# Reading a Nanobody Interface on the VapC Ribonuclease

What does a binder meet when it settles on this face of Ribonuclease VapC, the bacterial toxin of a toxin-antitoxin pair? It meets a surface built mostly from helices, with small apolar patches, a few acidic residues and some basic ones, edged by short loops. The binder is a nanobody, and every structure and affinity outcome here is a computed prediction, not a measurement.

Target sequence: MRAVDTNVLVRLLTHDDEAQTRIAKRIIAAGETFVLSTVLLETEWVLRGAYRFAQPDVNSALRALGGLRGVTFEAPDVIAQALDWHQEGMDFADAIHLASAGRCDAFVTFDRKFAKRAKTLAATPIKVL

Starting nanobody sequence: QVQLVESGGGLVQAGGSLRLSCAASGFTGGPILSYWYRQAPGKEREWVAAIMGGGGSTRYADSVKGRFTISRDNAKNTVYLQMNSLKPEDTAVYYCNVLASLRGEEAEFYWGQGTQVTVSA

In silico complex, binder last:
Amino acid sequence: MRAVDTNVLVRLLTHDDEAQTRIAKRIIAAGETFVLSTVLLETEWVLRGAYRFAQPDVNSALRALGGLRGVTFEAPDVIAQALDWHQEGMDFADAIHLASAGRCDAFVTFDRKFAKRAKTLAATPIKVL
Amino acid sequence: QVQLVESGGGLVQAGGSLRLSCAASGFTGGPILSYWYRQAPGKEREWVAAIMGGGGSTRYADSVKGRFTISRDNAKNTVYLQMNSLKPEDTAVYYCNVLASLRGEEAEFYWGQGTQVTVSA
Repeated sequence: MRAVDTNVLVRLLTHDDEAQTRIAKRIIAAGETFVLSTVLLETEWVLRGAYRFAQPDVNSALRALGGLRGVTFEAPDVIAQALDWHQEGMDFADAIHLASAGRCDAFVTFDRKFAKRAKTLAATPIKVL
Repeated sequence: QVQLVESGGGLVQAGGSLRLSCAASGFTGGPILSYWYRQAPGKEREWVAAIMGGGGSTRYADSVKGRFTISRDNAKNTVYLQMNSLKPEDTAVYYCNVLASLRGEEAEFYWGQGTQVTVSA
């Protein structure tokens, strides 16, 4: 099982460096690829910030990564839930945080906009401070 | 079965325009990510353009930037490459490449058969 960094995923998705893209595709095709949740978080930030991808396009790209043969996410159920909330407009980092908090009694935040949205989407109790 | 069929290639004079099409069939959810590649005689296949998801985000190789436009018609499940200001150096077989996930199956990269573009001086 091999972990890949963010740039491997970015090359695989964007194809903007031909040599590195070819290598990334070969690595993924060999299977046994492990993708950390922190790498997915960074990948979202890079696609949105550096590549200026719209949120629906970033969502589709991350789902595509999770569907690739031979790719395993560190926390597949957490990421799937986070992507569902992200599709509804939640910031991806917020969505991962909330989805990772399933064993907690509450999610505590100062952010009223986040809390309003989260209350309509998640079962985890939200406590606005 | 997933099938990709490229069309719209042909012979054109330098400075001319062509629009390539890539019609996708056999997908239950359609292509997630779509790309155009080309392969000139004696050269390796090279990436030309990408369009992500619903069509809002696009990227281009430097050699075609400003001249080529990738777009997508989701209703027709078709990806296009509008090629303007064509140069003899654009002569190649053009291939559609898509990453798609069928319902209940893993995502895979699929290739079309290619369409020839020839740009005469």

Residues are numbered sequentially along each chain, not by an antibody scheme. On the target, Leu12, Leu13 and Ala64 offer apolar surface, Asp16, Glu18 and Asp57 carry negative charge, and Arg22, Lys25 and Arg69 carry positive charge. The starting nanobody covers them with its three CDR loops and part of its framework. Each design below changes the template, meaning the best design so far.

## p.Tyr35Pro/p.Gly55Asp/p.Ser57Lys/p.Ala107Gly

What happens when one mutation falls in CDR1, two in CDR2 and one in CDR3? Predicted affinity falls, and the template stays. In the template, binder Tyr35 hydrogen-bonds to the backbone of target Leu13 and packs on His15. Ser57 packs on Phe53 and Asp57 and hydrogen-bonds to both Asp57 and the backbone of Ala54. Ala107 pairs backbone to backbone with Gly67, while Gly55 has no steady contact. The new side chains have no reliably modelled position. Proline has no hydroxyl to replace Tyr35's hydrogen bond, which may contribute, but the four changes cannot be separated.

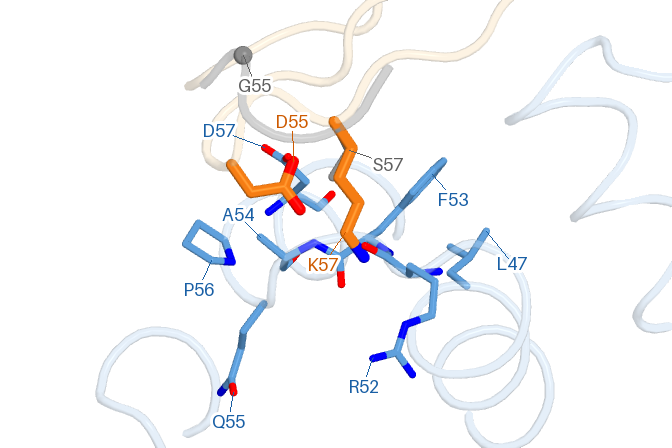
p.Ser57Lys and p.Gly55Asp, laid onto the earlier design's pose, with the old side chains gray, the new ones orange and target residues including Phe53, Ala54 and Asp57 blue. Only one of the repeated predictions is pictured each time, with dashes for its possible hydrogen bonds; only those that persist from model to model count as bonds in the text.

## p.Ile32Val/p.Glu106Pro

Can a trimmed CDR1 side chain and a CDR3 proline share one design? Predicted affinity rises, and both mutations enter the template. Ile32 has no steady contact, whereas Val32 packs on target Ser60 and Ala64. Glu106 packs on Arg69 and forms a salt bridge with it; Pro106 keeps only the packing. The neighboring binder residue Glu105 now makes a salt bridge with Arg69, so a charge pair persists there. That, with the new apolar contact, may explain the gain, though neither mutation is tested alone.

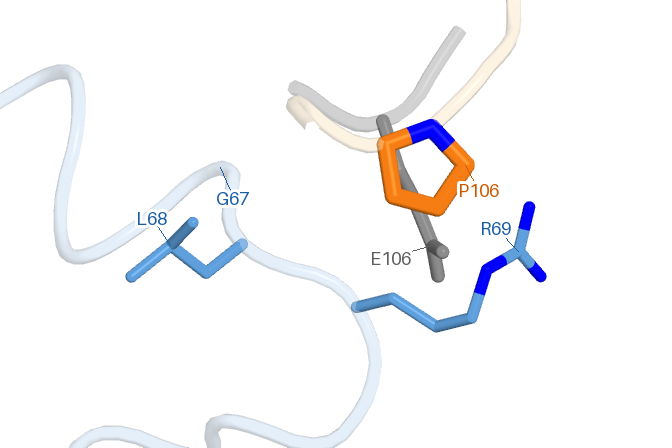
p.Glu106Pro beside target residues Gly67, Leu68 and Arg69.

## p.Tyr35Phe/p.Arg59Thr/p.Leu99Asp/p.Pro106Phe

What do these four substitutions, spread over all three CDRs, do to the template? Predicted affinity drops sharply, and the template is unchanged. Tyr35 has been bonding to Leu13's backbone and packing on Leu13 and His15, Arg59 packing on Tyr51 and Phe53, Leu99 on Leu68, and Pro106 on Arg69. None of the replacements is placed with confidence. Putting a charged aspartate where leucine meets apolar Leu68 is a plausible part of the loss, but only a part.

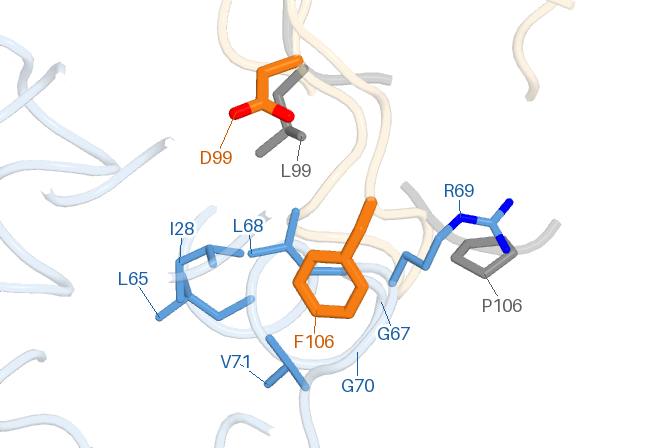
p.Pro106Phe and p.Leu99Asp, laid onto the earlier design's pose, near target residues including Leu68 and Arg69.

## p.Gly54Ser/p.Glu105Ala/p.Ala107Pro/p.Phe109Asn

How does the template respond to one mutation in CDR2 and three in CDR3? Predicted affinity is far lower, so nothing is carried forward. Gly54's backbone hydrogen-bonds to target Asp57. In CDR3, Glu105 forms a salt bridge with Arg69, Ala107 pairs with Gly67's backbone and packs on Leu68, and Phe109 packs on Leu12 and Lys25. The replacements cannot be located reliably. Alanine has no charge to offer Arg69, a likely cost, yet the blame remains shared.

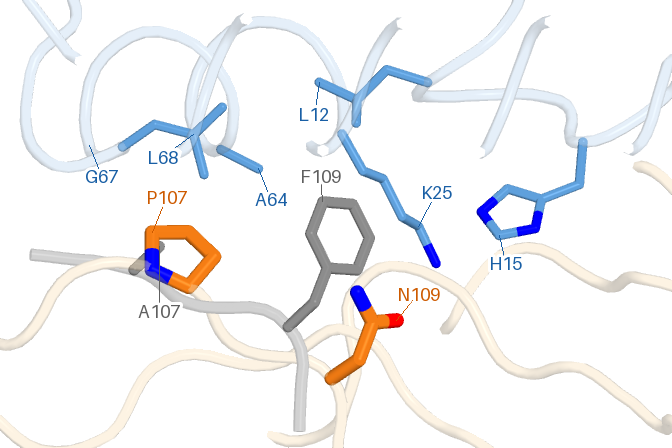
p.Ala107Pro and p.Phe109Asn near target residues including Leu12, Lys25, Gly67 and Leu68.

## p.Gly56Ala/p.Glu108Tyr

What if CDR2 gains a methyl group while CDR3 trades an acid for an aromatic ring? Predicted affinity falls, and the template holds. Gly56 only grazes Asp57. Glu108 does more, packing on target Arg69 and bridging to its charge. The model gives no dependable contacts for Ala56 or Tyr108. Tyrosine lacks the negative charge needed for that salt bridge, which probably matters, although the pair is not separated.

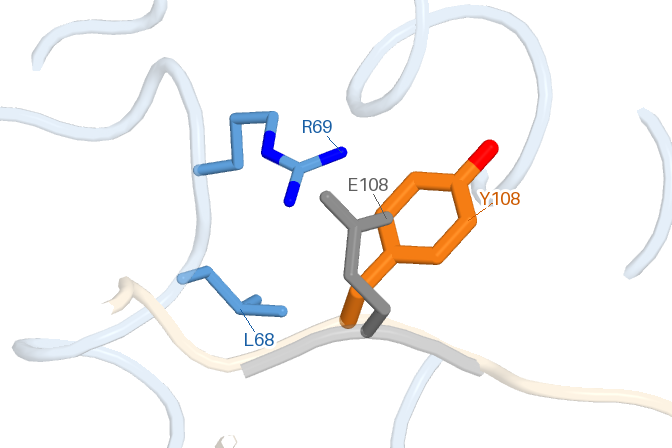
p.Glu108Tyr beside target residues Leu68 and Arg69.

## p.Tyr35Phe/p.Pro106Tyr

Suppose CDR1 gives up a hydroxyl and CDR3 takes on a tyrosine: where does the design land? Predicted affinity is essentially level, and the template stays as it is. Phe35 loses the hydrogen bond to Leu13's backbone and packs on Thr14 and His15 instead of Leu13 and His15. Tyr106 packs on Leu68 as well as Arg69. Elsewhere, binder Leu33 now packs on Leu13 and Phe109 on His15, but Glu105 loses its salt bridge with Arg69. The added packing may offset the lost polar contacts.

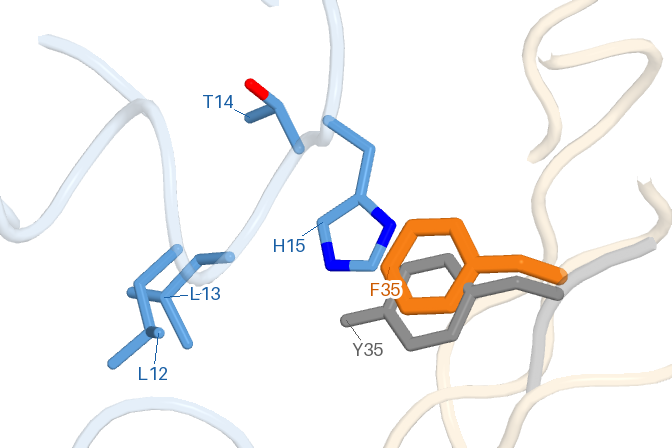
p.Tyr35Phe near target residues Leu12, Leu13, Thr14 and His15.

## p.Gly56Arg/p.Ser57Thr/p.Pro106Arg

What follows from two arginines and a threonine? Predicted affinity falls steeply, leaving the template in place. Gly56 brushes Asp57; Ser57 holds Phe53, Ala54 and Asp57 through packing and hydrogen bonds; Pro106 packs on Arg69. The modelled contacts of all three new residues are too uncertain to read. Arg106 would bring positive charge toward target Arg69, and repulsion is a reasonable suspicion, but this design cannot judge Arg56 or Thr57 separately.

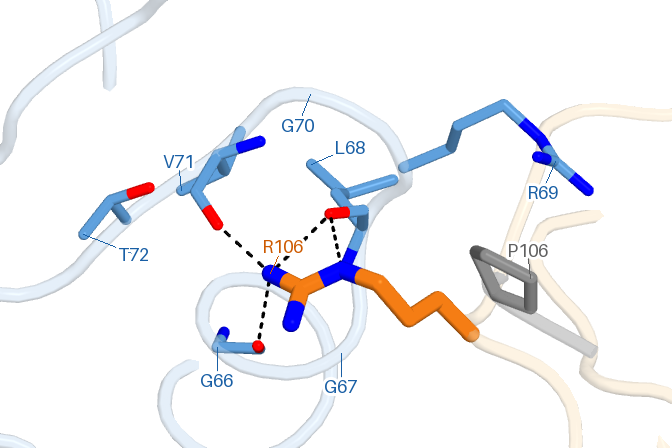
p.Pro106Arg near target residues including Leu68 and Arg69.

## p.Gly53Asn/p.Ser57Met

Can CDR2 accept a polar asparagine at one position and a long thioether side chain at another? Predicted affinity is much lower, and the template is kept. Gly53 lightly touches Asp57 and Ser60. Ser57 is far more engaged, packing on Phe53 and Asp57 while hydrogen-bonding to Asp57 and to Ala54's backbone. Neither new side chain settles convincingly. Methionine has no hydroxyl with which to keep Ser57's side-chain hydrogen bonds, a likely contributor alongside whatever Asn53 does.

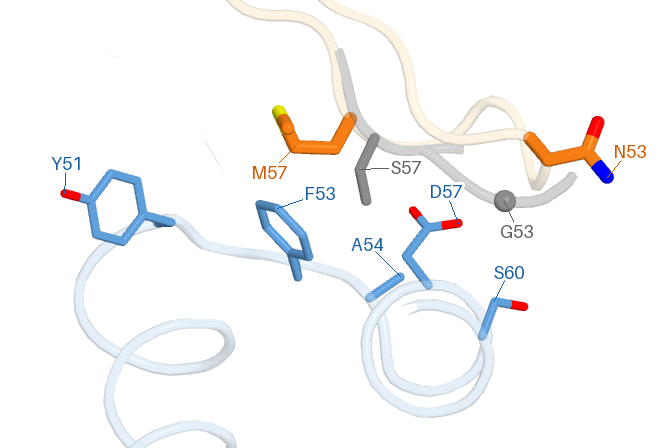
p.Ser57Met and p.Gly53Asn near target residues including Phe53, Ala54, Asp57 and Ser60.

## p.Gly56Arg/p.Arg59Thr/p.Leu99Phe

What if arginine leaves one CDR2 position and appears at another, while CDR3 gains a ring? Predicted affinity falls, and the template remains. Here the pose is readable. Arg56 only skims Ala54, Pro56 and Asp57. Thr59 keeps packing on Phe53 but loses Tyr51. Phe99 extends Leu99's packing on Leu68 to Leu13 and Ala64, yet binder Asn97 loses its hydrogen bond to Lys25. Threonine's shorter side chain may explain the lost Tyr51 contact; the contacts do not show which change dominates.

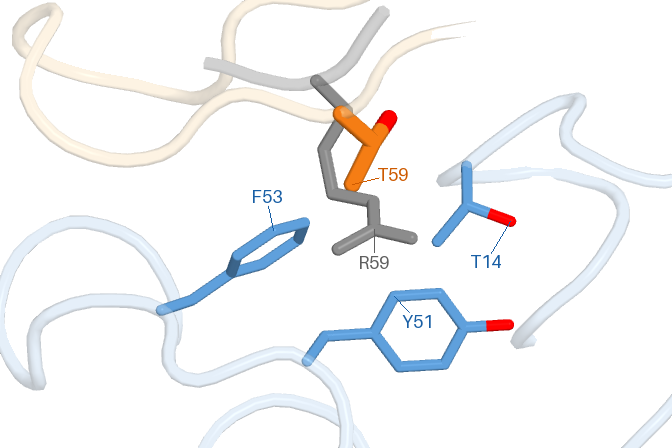
p.Arg59Thr near target residues Thr14, Tyr51 and Phe53.

## p.Leu33Val/p.Tyr35Phe/p.Gly56Phe/p.Phe109Leu

How does the interface take four hydrophobic replacements at once? Predicted affinity plunges, and the template does not change. Leu33 hardly meets Leu13, Tyr35 bonds to Leu13's backbone and packs on Leu13 and His15, Gly56 skirts Asp57, and Phe109 packs on Leu12 and Lys25. The new arrangement is not resolved well enough to compare. Since Phe35 also appears in a design that breaks even, its missing hydroxyl is unlikely to be the whole story; no single cause can be picked out.

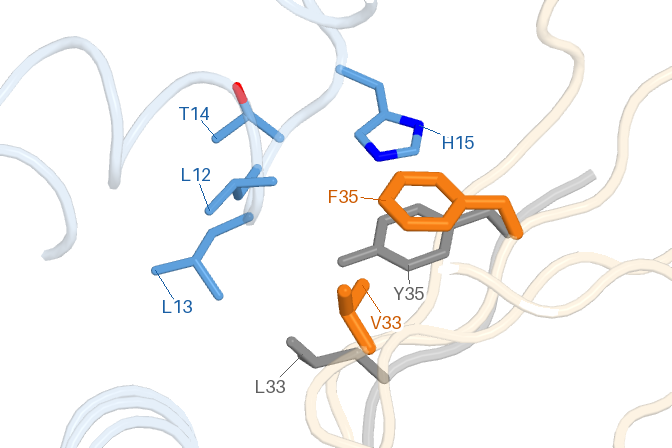
p.Tyr35Phe and p.Leu33Val near target residues Leu12, Leu13, Thr14 and His15.

## p.Val32Trp/p.Gly56Ala/p.Ser57Glu

What do a large ring in CDR1, a methyl group and an acid in CDR2 do together? Predicted affinity is far lower, so the template survives intact. Val32 packs on Ser60 and Ala64, Gly56 just reaches Asp57, and Ser57 makes its network with Phe53, Ala54 and Asp57. None of these contacts can be confirmed in the new design. Glu57 would put negative charge near target Asp57, so repulsion may contribute, with Trp32 and Ala56 still untested alone.

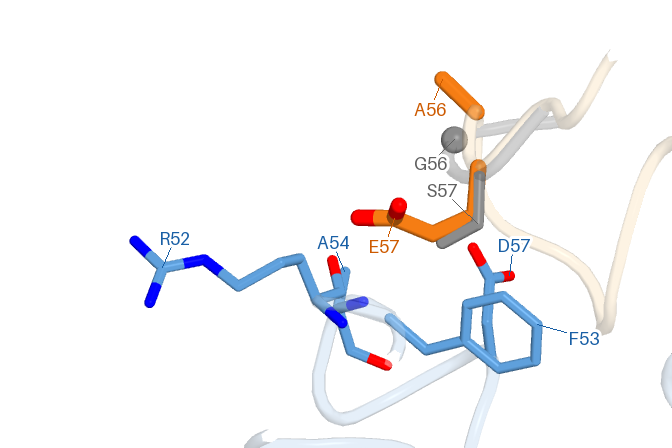
p.Ser57Glu and p.Gly56Ala, laid onto the earlier design's pose, near target residues Arg52, Phe53, Ala54 and Asp57.

## p.Gly56Ile/p.Asn97Lys

Does the template have room for a branched CDR2 side chain and a new positive charge in CDR3? Predicted affinity drops a long way, and the template stands. Gly56 makes only slight contact with Asp57, while Asn97 hydrogen-bonds to target Lys25. The model leaves both replacements without a trustworthy placement. Lys97 would face another lysine, and like charges repel, which suggests one reason; Ile56 may contribute too.

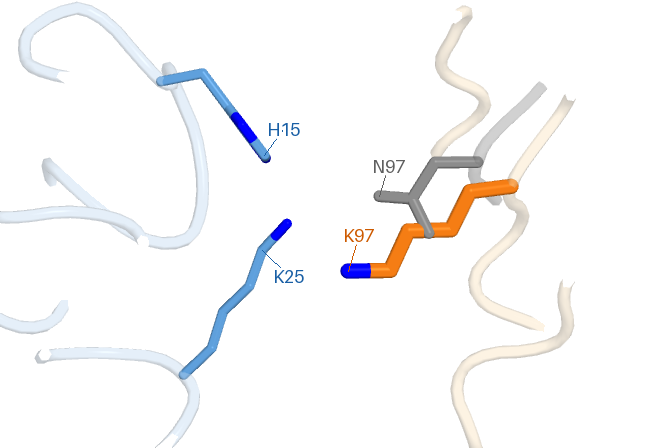
p.Asn97Lys near target residues His15 and Lys25.

## p.Met52Phe/p.Gly54Ser

What changes when CDR2 takes a phenylalanine and a serine? Predicted affinity rises, and the template now carries both. Met52 packs on Phe53 and Asp57; Phe52 keeps those contacts and adds Thr14. Ser54 merely touches Asp57, losing Gly54's backbone hydrogen bond, but the backbone of neighboring Gly55 forms one to the same aspartate. Val32 loses its packing on Ala64. The aromatic ring's broader packing may outweigh that loss, though Ser54 arrives with it.

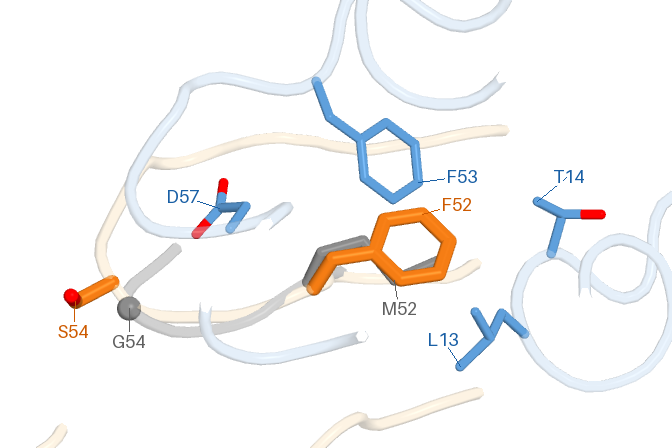
p.Met52Phe and p.Gly54Ser near target residues Leu13, Thr14, Phe53 and Asp57.

## p.Ser34Val/p.Gly53Leu/p.Gly56Arg

How does the template fare with a CDR1 valine and two glycines of CDR2 replaced? Predicted affinity is higher, and all three mutations carry forward. Residue 34 has no steady target contact before or after. Gly53 brushes Asp57, while Leu53 packs on Ser60 and hydrogen-bonds to Asp57 through its backbone. Arg56 packs on Ala54 but gives up Gly56's backbone bond to Asp57. Ser54 gains a hydrogen bond to Asp57 as Gly55 loses one, and Phe52 trades Thr14 for Ala61. Larger side chains at 53 and 56 supply packing that glycine cannot, a likely but unseparated benefit.

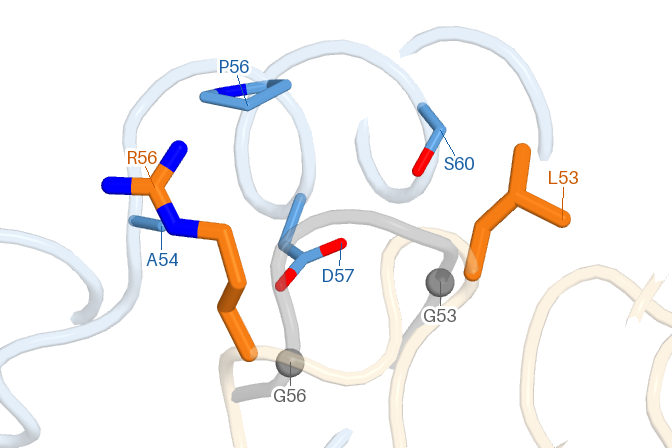
p.Gly56Arg and p.Gly53Leu near target residues Ala54, Pro56, Asp57 and Ser60.

## p.Gly55Asp/p.Ser57Asp

What if two aspartates enter CDR2? Predicted affinity falls heavily, and the template keeps its glycine and serine. Gly55 lies lightly against Asp57, and Ser57 packs on Phe53 and Asp57 while bonding to Asp57 and Ala54's backbone. The aspartates' own contacts remain unclear. Both would add negative charge near target Asp57, so repulsion is a sensible inference, without dividing the loss between them.

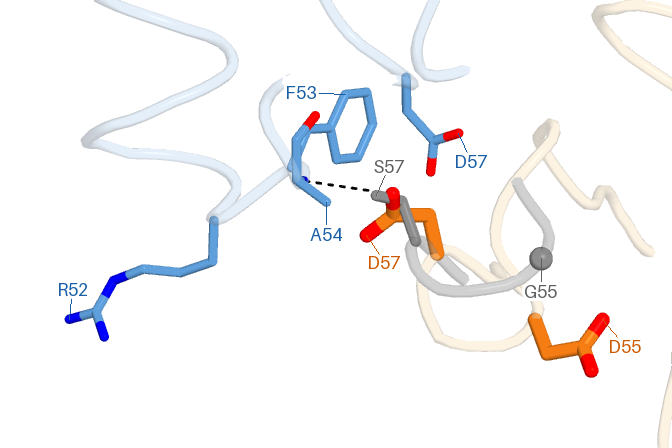
p.Ser57Asp and p.Gly55Asp near target residues Arg52, Phe53, Ala54 and Asp57.

## p.Gly30Asn/p.Leu33Val/p.Ser57Thr/p.Ser101Arg

Where do two CDR1 mutations, one in CDR2 and one in CDR3 take the template? Predicted affinity rises, and all four join it. Thr57 preserves every contact of Ser57, consistent with both residues having a hydroxyl. Val33 gives up Leu33's packing on Leu13 and Ala61, Asn30 touches nothing steadily, and Arg101 just reaches Gly67. Val32 regains Ala64 and Ser54 packs on Pro56, while Phe52 loses Ala61 and Arg59 loses Phe53. These mixed exchanges do not clearly explain the improvement.

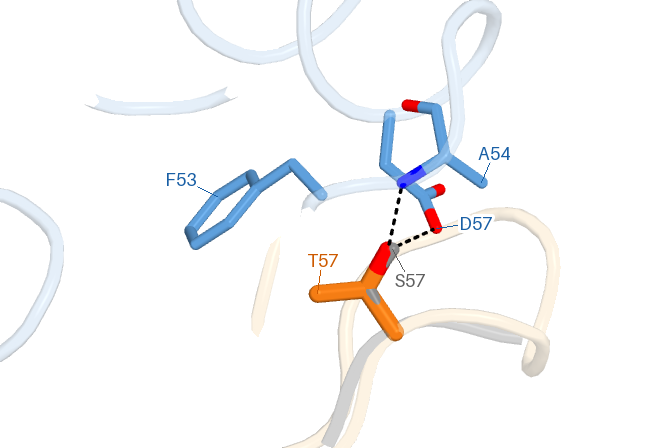
p.Ser57Thr near target residues Phe53, Ala54 and Asp57.

## p.Val32Ser/p.Phe109Gln

Can polar side chains stand in for valine in CDR1 and phenylalanine in CDR3? Predicted affinity falls sharply, and the template is retained. Ser32 hydrogen-bonds to Ser60's backbone and still packs on Ser60, but loses Ala64. Gln109 only skims Lys25, where Phe109 packs on Leu12, His15 and Lys25. Tyr35 gains a bond to Leu12's backbone and Tyr37 one to Lys25, while Asn97 loses its bond to Lys25 and Trp47 its backbone bond to Glu18. The new polar contacts apparently do not repay the lost apolar and aromatic packing.

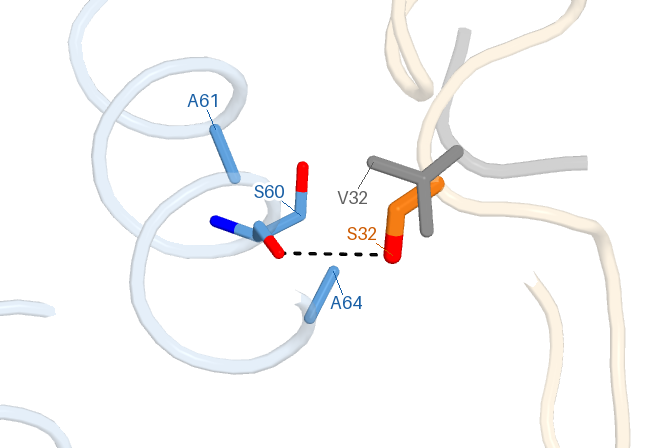
p.Val32Ser near target residues Ser60, Ala61 and Ala64.

## p.Arg59Lys/p.Phe109Asp

What if CDR2 swaps one basic residue for another while CDR3 exchanges a ring for an acid? Predicted affinity is far lower, and the template is unchanged. Arg59 bridges to target Asp16 and packs on Tyr51; Phe109 packs on Leu12, His15 and Lys25. The replacements' positions are not modelled convincingly. Asp109 could in principle attract Lys25, but it cannot supply phenylalanine's aromatic packing, which may matter more. The role of Lys59 stays open.

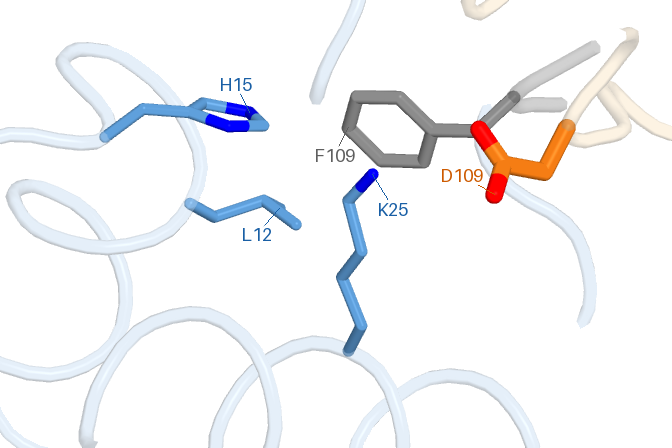
p.Phe109Asp near target residues Leu12, His15 and Lys25.

## The design that remains

Which sequence stands at the end? It is the template carrying Asn30, Val32, Val33, Val34, Phe52, Leu53, Ser54, Arg56, Thr57, Arg101 and Pro106, with a predicted affinity far higher than the starting design's.

Final nanobody sequence: QVQLVESGGGLVQAGGSLRLSCAASGFTGNPVVVYWYRQAPGKEREWVAAIFLSGRTTRYADSVKGRFTISRDNAKNTVYLQMNSLKPEDTAVYYCNVLARLRGEPAEFYWGQGTQVTVSA

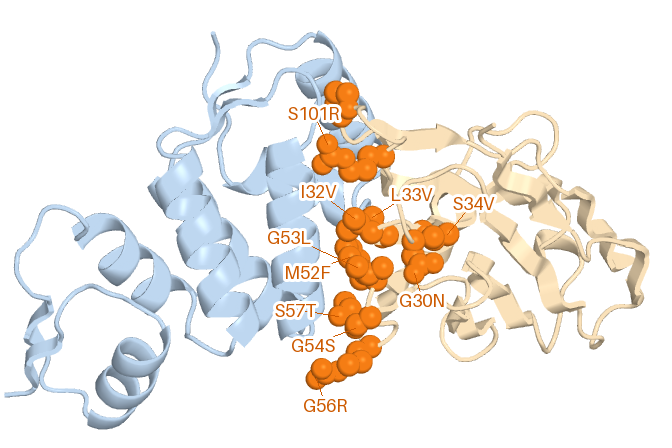
The whole final complex, with the target pale blue, the binder pale orange and the side chains that differ from the start shown as orange spheres.

## What this target wants from a binder

So what do the predictions favor? In CDR2, they favor a small hydroxyl residue at 57, serine or threonine, to serve Phe53, Ala54 and Asp57; designs with lysine, methionine, glutamate or aspartate there all fare worse. Phe52, Leu53 and Ser54 fit the same region in successful combinations. Arg56 is less certain, since it appears in losing designs as well as a winning one. Arg59 is worth keeping for Asp16 and Tyr51, as no design that replaces it improves.

In CDR1, a modest apolar valine at 32 suits Ser60 and Ala64, while designs with tryptophan or serine there do poorly. Tyr35 is the safe choice near Leu13 and His15, though phenylalanine breaks even once.

In CDR3, the predictions favor an aromatic Phe109 over Leu12, His15 and Lys25; asparagine, leucine, glutamine and aspartate all appear only in losing designs. Glu105 and Glu108 answer the positive charge of Arg69, with Pro106 packing between them, and Asn97 suits Lys25. What to avoid, then, is extra negative charge beside Asp57, extra positive charge beside Lys25 or Arg69, and polar replacements for the apolar and aromatic contacts. Because most mutations are tested in groups, these are leanings, not proofs, and whether the final design truly binds is unknown.